The target is a hydrolase from Pseudomonadota.

Target sequence: MLSGRRLDLINPSPFDIEIEDIAHGLAFQARWNGQTLGKFSFSVADHSILVQEIFKLKNPHFEKKWYLTALLHDSPEYVIGDMISPVKAIIGNEYKILEQTLLETIHIRFGLPAKTPKAIKEEIKRADKRAAWVEATQIAGFTEAEANKLFLKPSSIVMDSIKIKLTDPLKSKQEFLNVYELIC

Starting binder sequence: QSSRAVREMRLLFRAMRRLIAAGKMSRKIFRKYIKPLRELYRELSGEDKKEIVKEFEKVAEEYRRALRQ

In silico complex, binder last:
């Protein structure tokens, strides 16, 4: 880690996990392979903020812990997202286990249940697909017809309240930390 | 073997719970406790590690609940 913290990928410790390492790692990873409109990439940190925003809009009466769960949905990528695609393919099912173990450990570090209840997971999955639809149509050059085939179209109310802004990675990191602070 | 480390970690958890209950825990203070917990955790057996993570989960959940004020 840039922070000097080390993390055992096989047996991760919650005491080796800090939010600034997550924010940094996610902010420097591009969505859409960097193929987005504008000067800057759309980062996994930006995506995580968007997923949390959509999740909150759709579930305004949920406890704040589930908003944090949504924000952290892709958090394992701060470690395993540096793993290149050929390595991921070789690992296969073990990659899913490693990702799940790390996600559970991250949850414990931040006072969330290790395993997310099924209903919450399904709502986060829907928010993730809606976020991808908004990204695809606003910054990735997809038509609505193309995005409808691949993702989940959000309601017009959600679409009207969300405008994606591409920013440099350090600003994305700080915005991720700001959202974390508002939830906590 | 690791009984001293387990006892010290439990003392740290008790201190953290006291601060949380008093409304005096902050993110900065919470992190200061994480640092010695990290070092002590490395001294534990695998069985003690599992037990300690369960205990920490309760402390971290208590702090998260306190933040919802």

All structures and binding outcomes here are computed predictions; none comes from an experiment.

## Variant 1: L12→Y and F30→Y

With L12→Y in binder helix 1 and F30→Y in helix 2, predicted binding is reduced relative to the starting design, which remains the incumbent. L12 has no stable target contact, and F30 only grazes target R109. Both substitutions introduce a hydroxyl, but the variant cannot be placed reliably, and neither can be singled out.

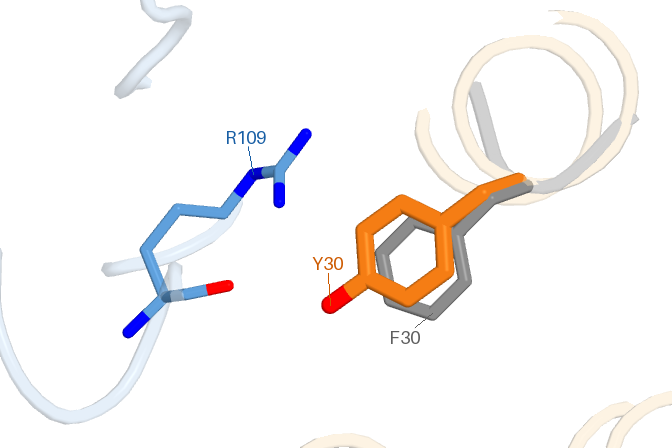
F30→Y near target R109, overlaid on the incumbent's pose, with the old side chain gray, the new one orange and target residues blue. In every panel, a dashed line is a polar contact in that particular model; the description keeps to bonds found in a majority of the models.

## Variant 2: V53→D

V53→D comes out behind in the prediction. In the incumbent, this helix 3 valine rests against target P14 and I108. The variant has no dependable pose, but a carboxylate between two nonpolar side chains would probably lose water without gaining a partner.

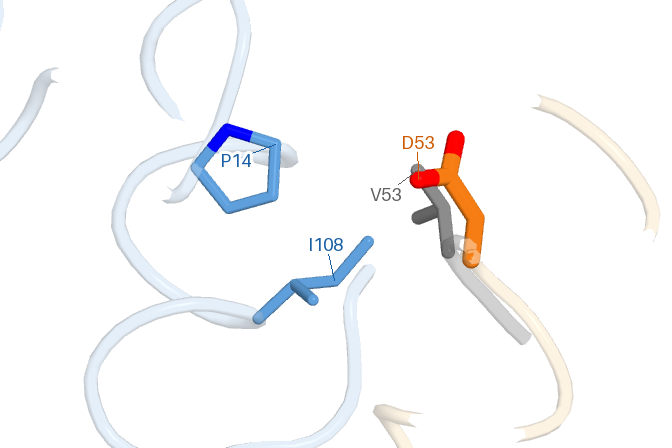
V53→D with target P14 and I108, overlaid on the incumbent's pose.

## Variant 3: V53→D and R64→V

Combining V53→D with R64→V also gives a poorer predicted binder, again of uncertain placement. R64, in helix 3, hydrogen-bonds to the backbone of target F110 and lies against G111. Valine cannot make that side-chain bond, but V53→D is unfavorable by itself, so we learn little about position 64.

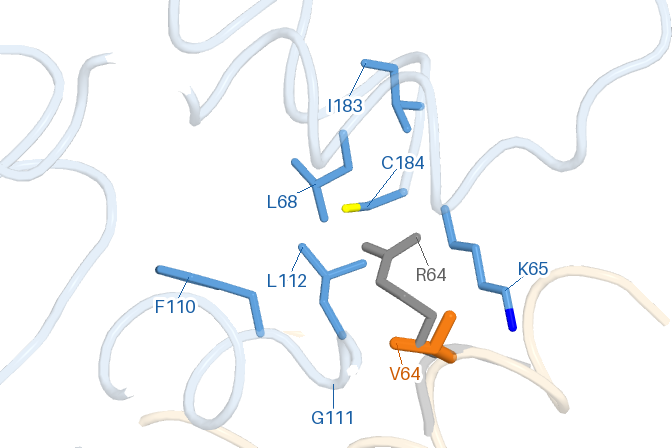
R64→V near target F110, G111 and L112, overlaid on the incumbent's pose.

## Variant 4: R27→Y

The modelled interaction gets weaker with R27→Y. This helix 2 arginine lies against target Y180 and forms a salt bridge with E181. No trustworthy pose emerges for the tyrosine variant; losing the positive charge and flexible reach is a plausible cause.

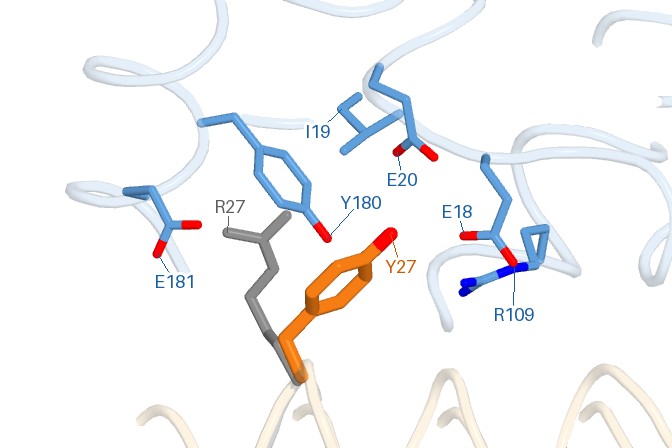
R27→Y near target Y180 and E181, overlaid on the incumbent's pose.

## Variant 5: Y41→D and I52→L

Y41→D in helix 2, together with I52→L in helix 3, reduces predicted binding. Both original residues touch target F15, and Y41 also covers S13. Replacing an aromatic ring with a short acid looks the more disruptive change, but the pose is unresolved and the two effects cannot be separated.

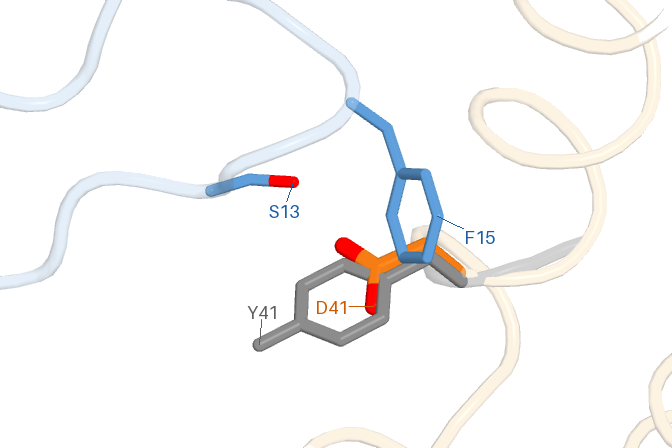
Y41→D with target S13 and F15, overlaid on the incumbent's pose.

## Variant 6: E61→N

E61→N leaves predicted binding essentially unchanged, so the starting design stays. The helix 3 glutamate just brushes target G111, and asparagine brushes G111 and L112. The charge seems to matter little at this peripheral position.

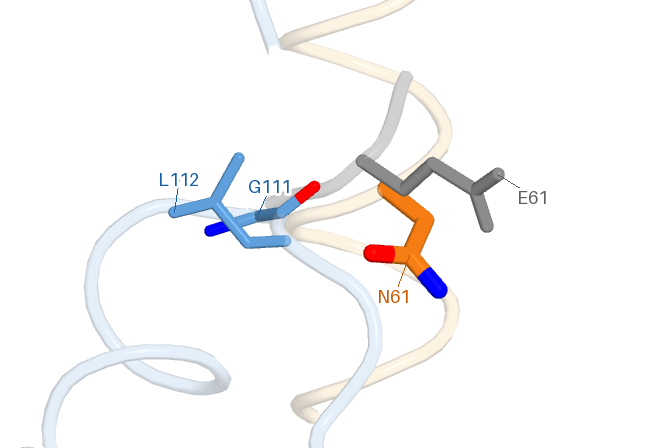
E61→N beside target G111 and L112.

## Variant 7: R31→L and R64→V

The pair R31→L and R64→V comes out ahead in the prediction and becomes the incumbent. R31, in helix 2, had salt bridges with target E18 and E20 but sat near the like charge of target R109. L31 instead lies against target F110. V64 gives up arginine's backbone hydrogen bond and meets target P113.

The binder also shifts. Its R27 leaves target Y180 and E181 for K65, F110 and G111, and its I34 loses target F15. Two nonpolar contacts and relief from repulsion may outweigh the lost polar bonds, though neither substitution can claim the gain alone.

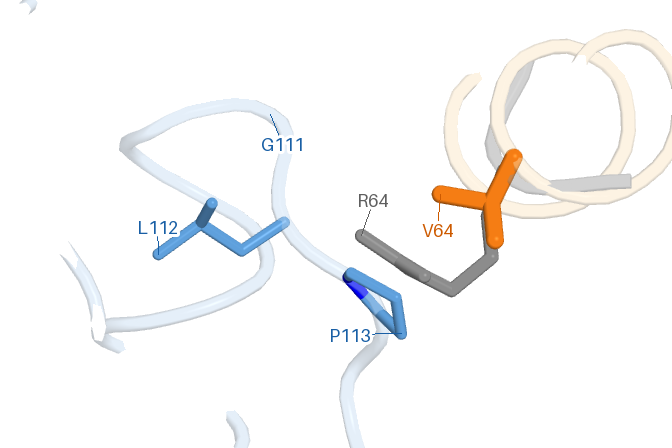
R64→V with target G111, L112 and P113, the old binder overlaid on the new pose.

## Variant 8: F30→I and Y41→L

Predicted binding falls sharply with F30→I and Y41→L. In the incumbent, F30 lies over target G111, while Y41 hydrogen-bonds to target S13 and touches F15. The replacements are hydrophobic but lack flat rings, and leucine has no hydroxyl. Either loss could matter, and the variant yields no credible pose to distinguish them.

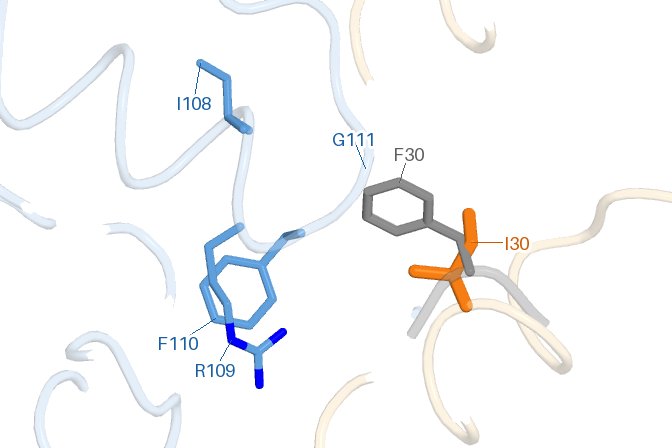
F30→I near target I108 through G111, overlaid on the incumbent's pose.

## Variant 9: I34→T and V64→A

I34→T with V64→A makes a poorer predicted binder. I34, in helix 2, rests against target R109, and V64 against P113. Their smaller replacements make only glancing contacts, T34 with target F15 and E18, and A64 with F110 and G111.

The pose moves, and binder R27 swaps its newer contacts for the old salt bridge with target E181. Binder F13 reaches target F15, and R38 reaches D16, apparently without making up the loss. Nonpolar bulk at one or both substituted positions may help hold the incumbent's orientation.

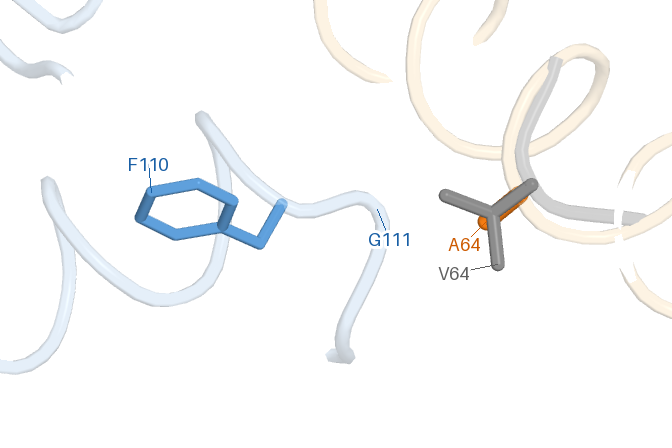
V64→A near target F110 and G111, the old binder overlaid on the new pose.

## Variant 10: A15→E

A15→E greatly improves predicted binding and is carried forward. Neither residue at this helix 1 position makes a lasting target contact. Elsewhere, binder R38 loses its packing against target E18, and both R38 and R42 now lie near the like charge of target R5.

These contacts do not explain the gain. Glutamate might stabilize this very basic binder by pairing with a nearby arginine, but that is speculation.

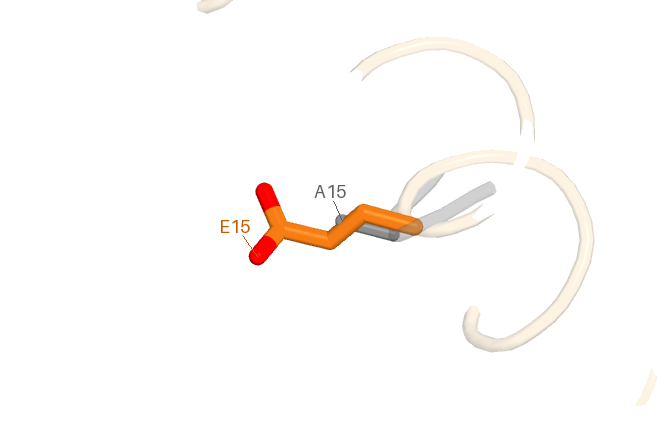
A15→E, with no target residue close enough to be drawn.

## Variant 11: L37→V

With L37→V in helix 2, the modelled interaction gets weaker. Valine still touches target F15, as leucine does, but binder M9 loses F15 and V53 loses target S13. Binder V53 gains F15 and R38 regains target E18. The shorter, β-branched side chain may rearrange the pocket around the target's ring unfavorably.

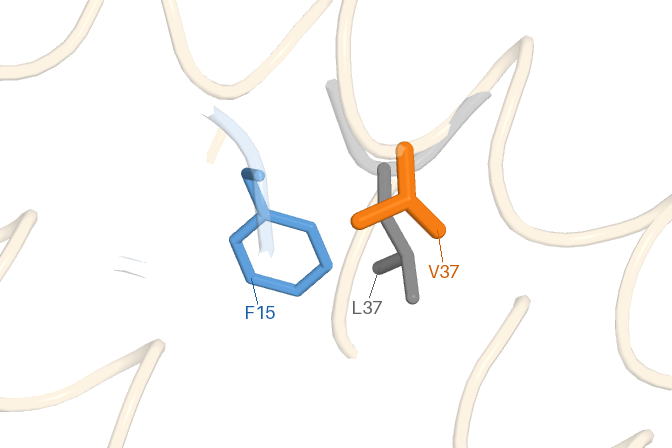
L37→V against target F15.

## Variant 12: L37→I

L37→I likewise comes out behind in the prediction. Isoleucine keeps contact with target F15 and brings the same gains as valine, but M9 again loses F15, and binder Y41 no longer rests against target S13. Since isoleucine matches leucine in size, shape is the likelier issue: both replacements branch next to the backbone, which also suits a helix less well.

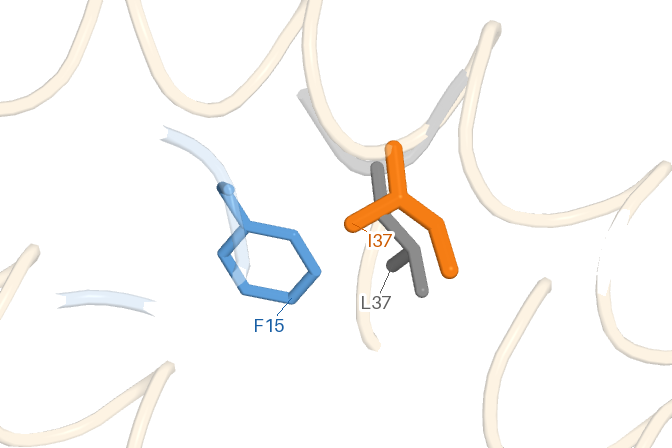
L37→I against target F15.

## Variant 13: F56→W

F56→W is a much poorer predicted binder. From helix 3, F56 touches target P14, F15 and I108, linking a target loop to a neighboring helix. The variant finds no convincing pose. Most likely the larger indole does not fit a space that phenylalanine already fills.

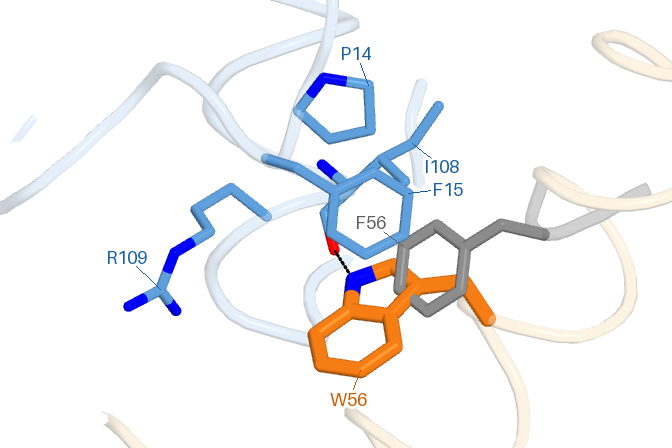
F56→W among target P14, F15, I108 and R109, overlaid on the incumbent's pose.

## Variant 14: F30→Y and L67→A

Predicted binding is improved by F30→Y with L67→A, and this variant becomes the incumbent. Y30 keeps the ring contact with target G111 and adds a hydrogen bond to the backbone of target I108. In helix 3, L67 only skimmed target K65, and alanine makes no persistent contact.

The new bond is an appealing explanation, but it is not isolated from L67→A. F30→Y also appeared in variant 1, so its effect may depend on the shifted pose, or L12→Y may have caused that earlier setback.

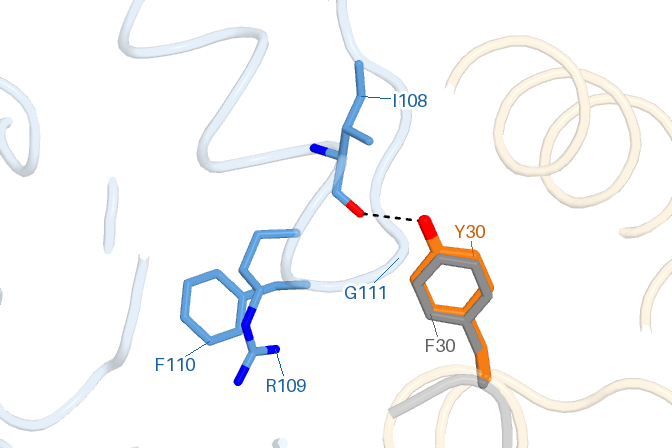
F30→Y with target I108, R109, F110 and G111.

## Variant 15: I34→V

I34→V makes no appreciable difference to predicted binding and is not kept. Valine preserves the contact with target R109, and binder R38 gains a hydrogen bond to the backbone of target F15. Position 34 seems to tolerate one carbon fewer when the side chain stays nonpolar.

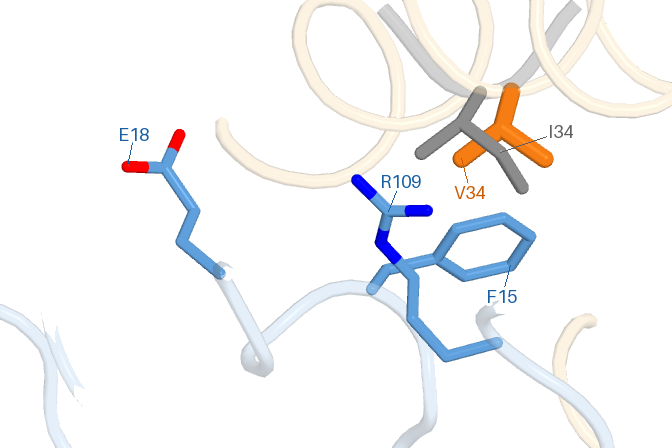
I34→V near target F15, E18 and R109.

## What the predictions favor

The best design is variant 14, carrying A15→E, F30→Y, R31→L, R64→V and L67→A. Its interface is modelled with confidence, and its predicted binding is far better than the starting design's.

Final binder sequence: QSSRAVREMRLLFREMRRLIAAGKMSRKIYLKYIKPLRELYRELSGEDKKEIVKEFEKVAEEYVRAARQ

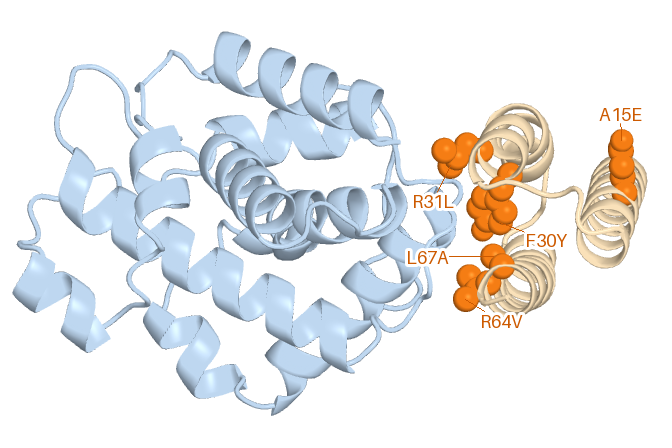
The final complex, with the target pale blue, the binder pale orange and side chains that differ from the start as orange spheres.

The predictions favor a closely fitted, largely nonpolar pocket around the target's S13–F15 loop and I108. Binder M9, L37, Y41 and F56 surround target F15, with V53 against P14 and R38 forming a salt bridge to E18. Keep leucine at 37, phenylalanine at 56 and an uncharged, nonpolar residue at 53. Tyrosine is the safest choice at 41, where it bonds to target S13, although its replacements were tested only in pairs.

Along target I108–P113, the favored arrangement has binder Y30 bonding to the backbone, L31 against F110, isoleucine or valine at 34 against R109, and V64 against P113. The evidence for 30, 31 and 64 comes from paired substitutions. Arginine is worth keeping at binder position 27, where it ends up hydrogen-bonded to the backbone of target C184. Away from the interface, glutamate at binder position 15 is strongly favored, for reasons the contacts leave open.

The changes to avoid are an acid facing target P14 and I108, β-branching at binder position 37, tryptophan at 56, and removing the rings at 30 and 41 together.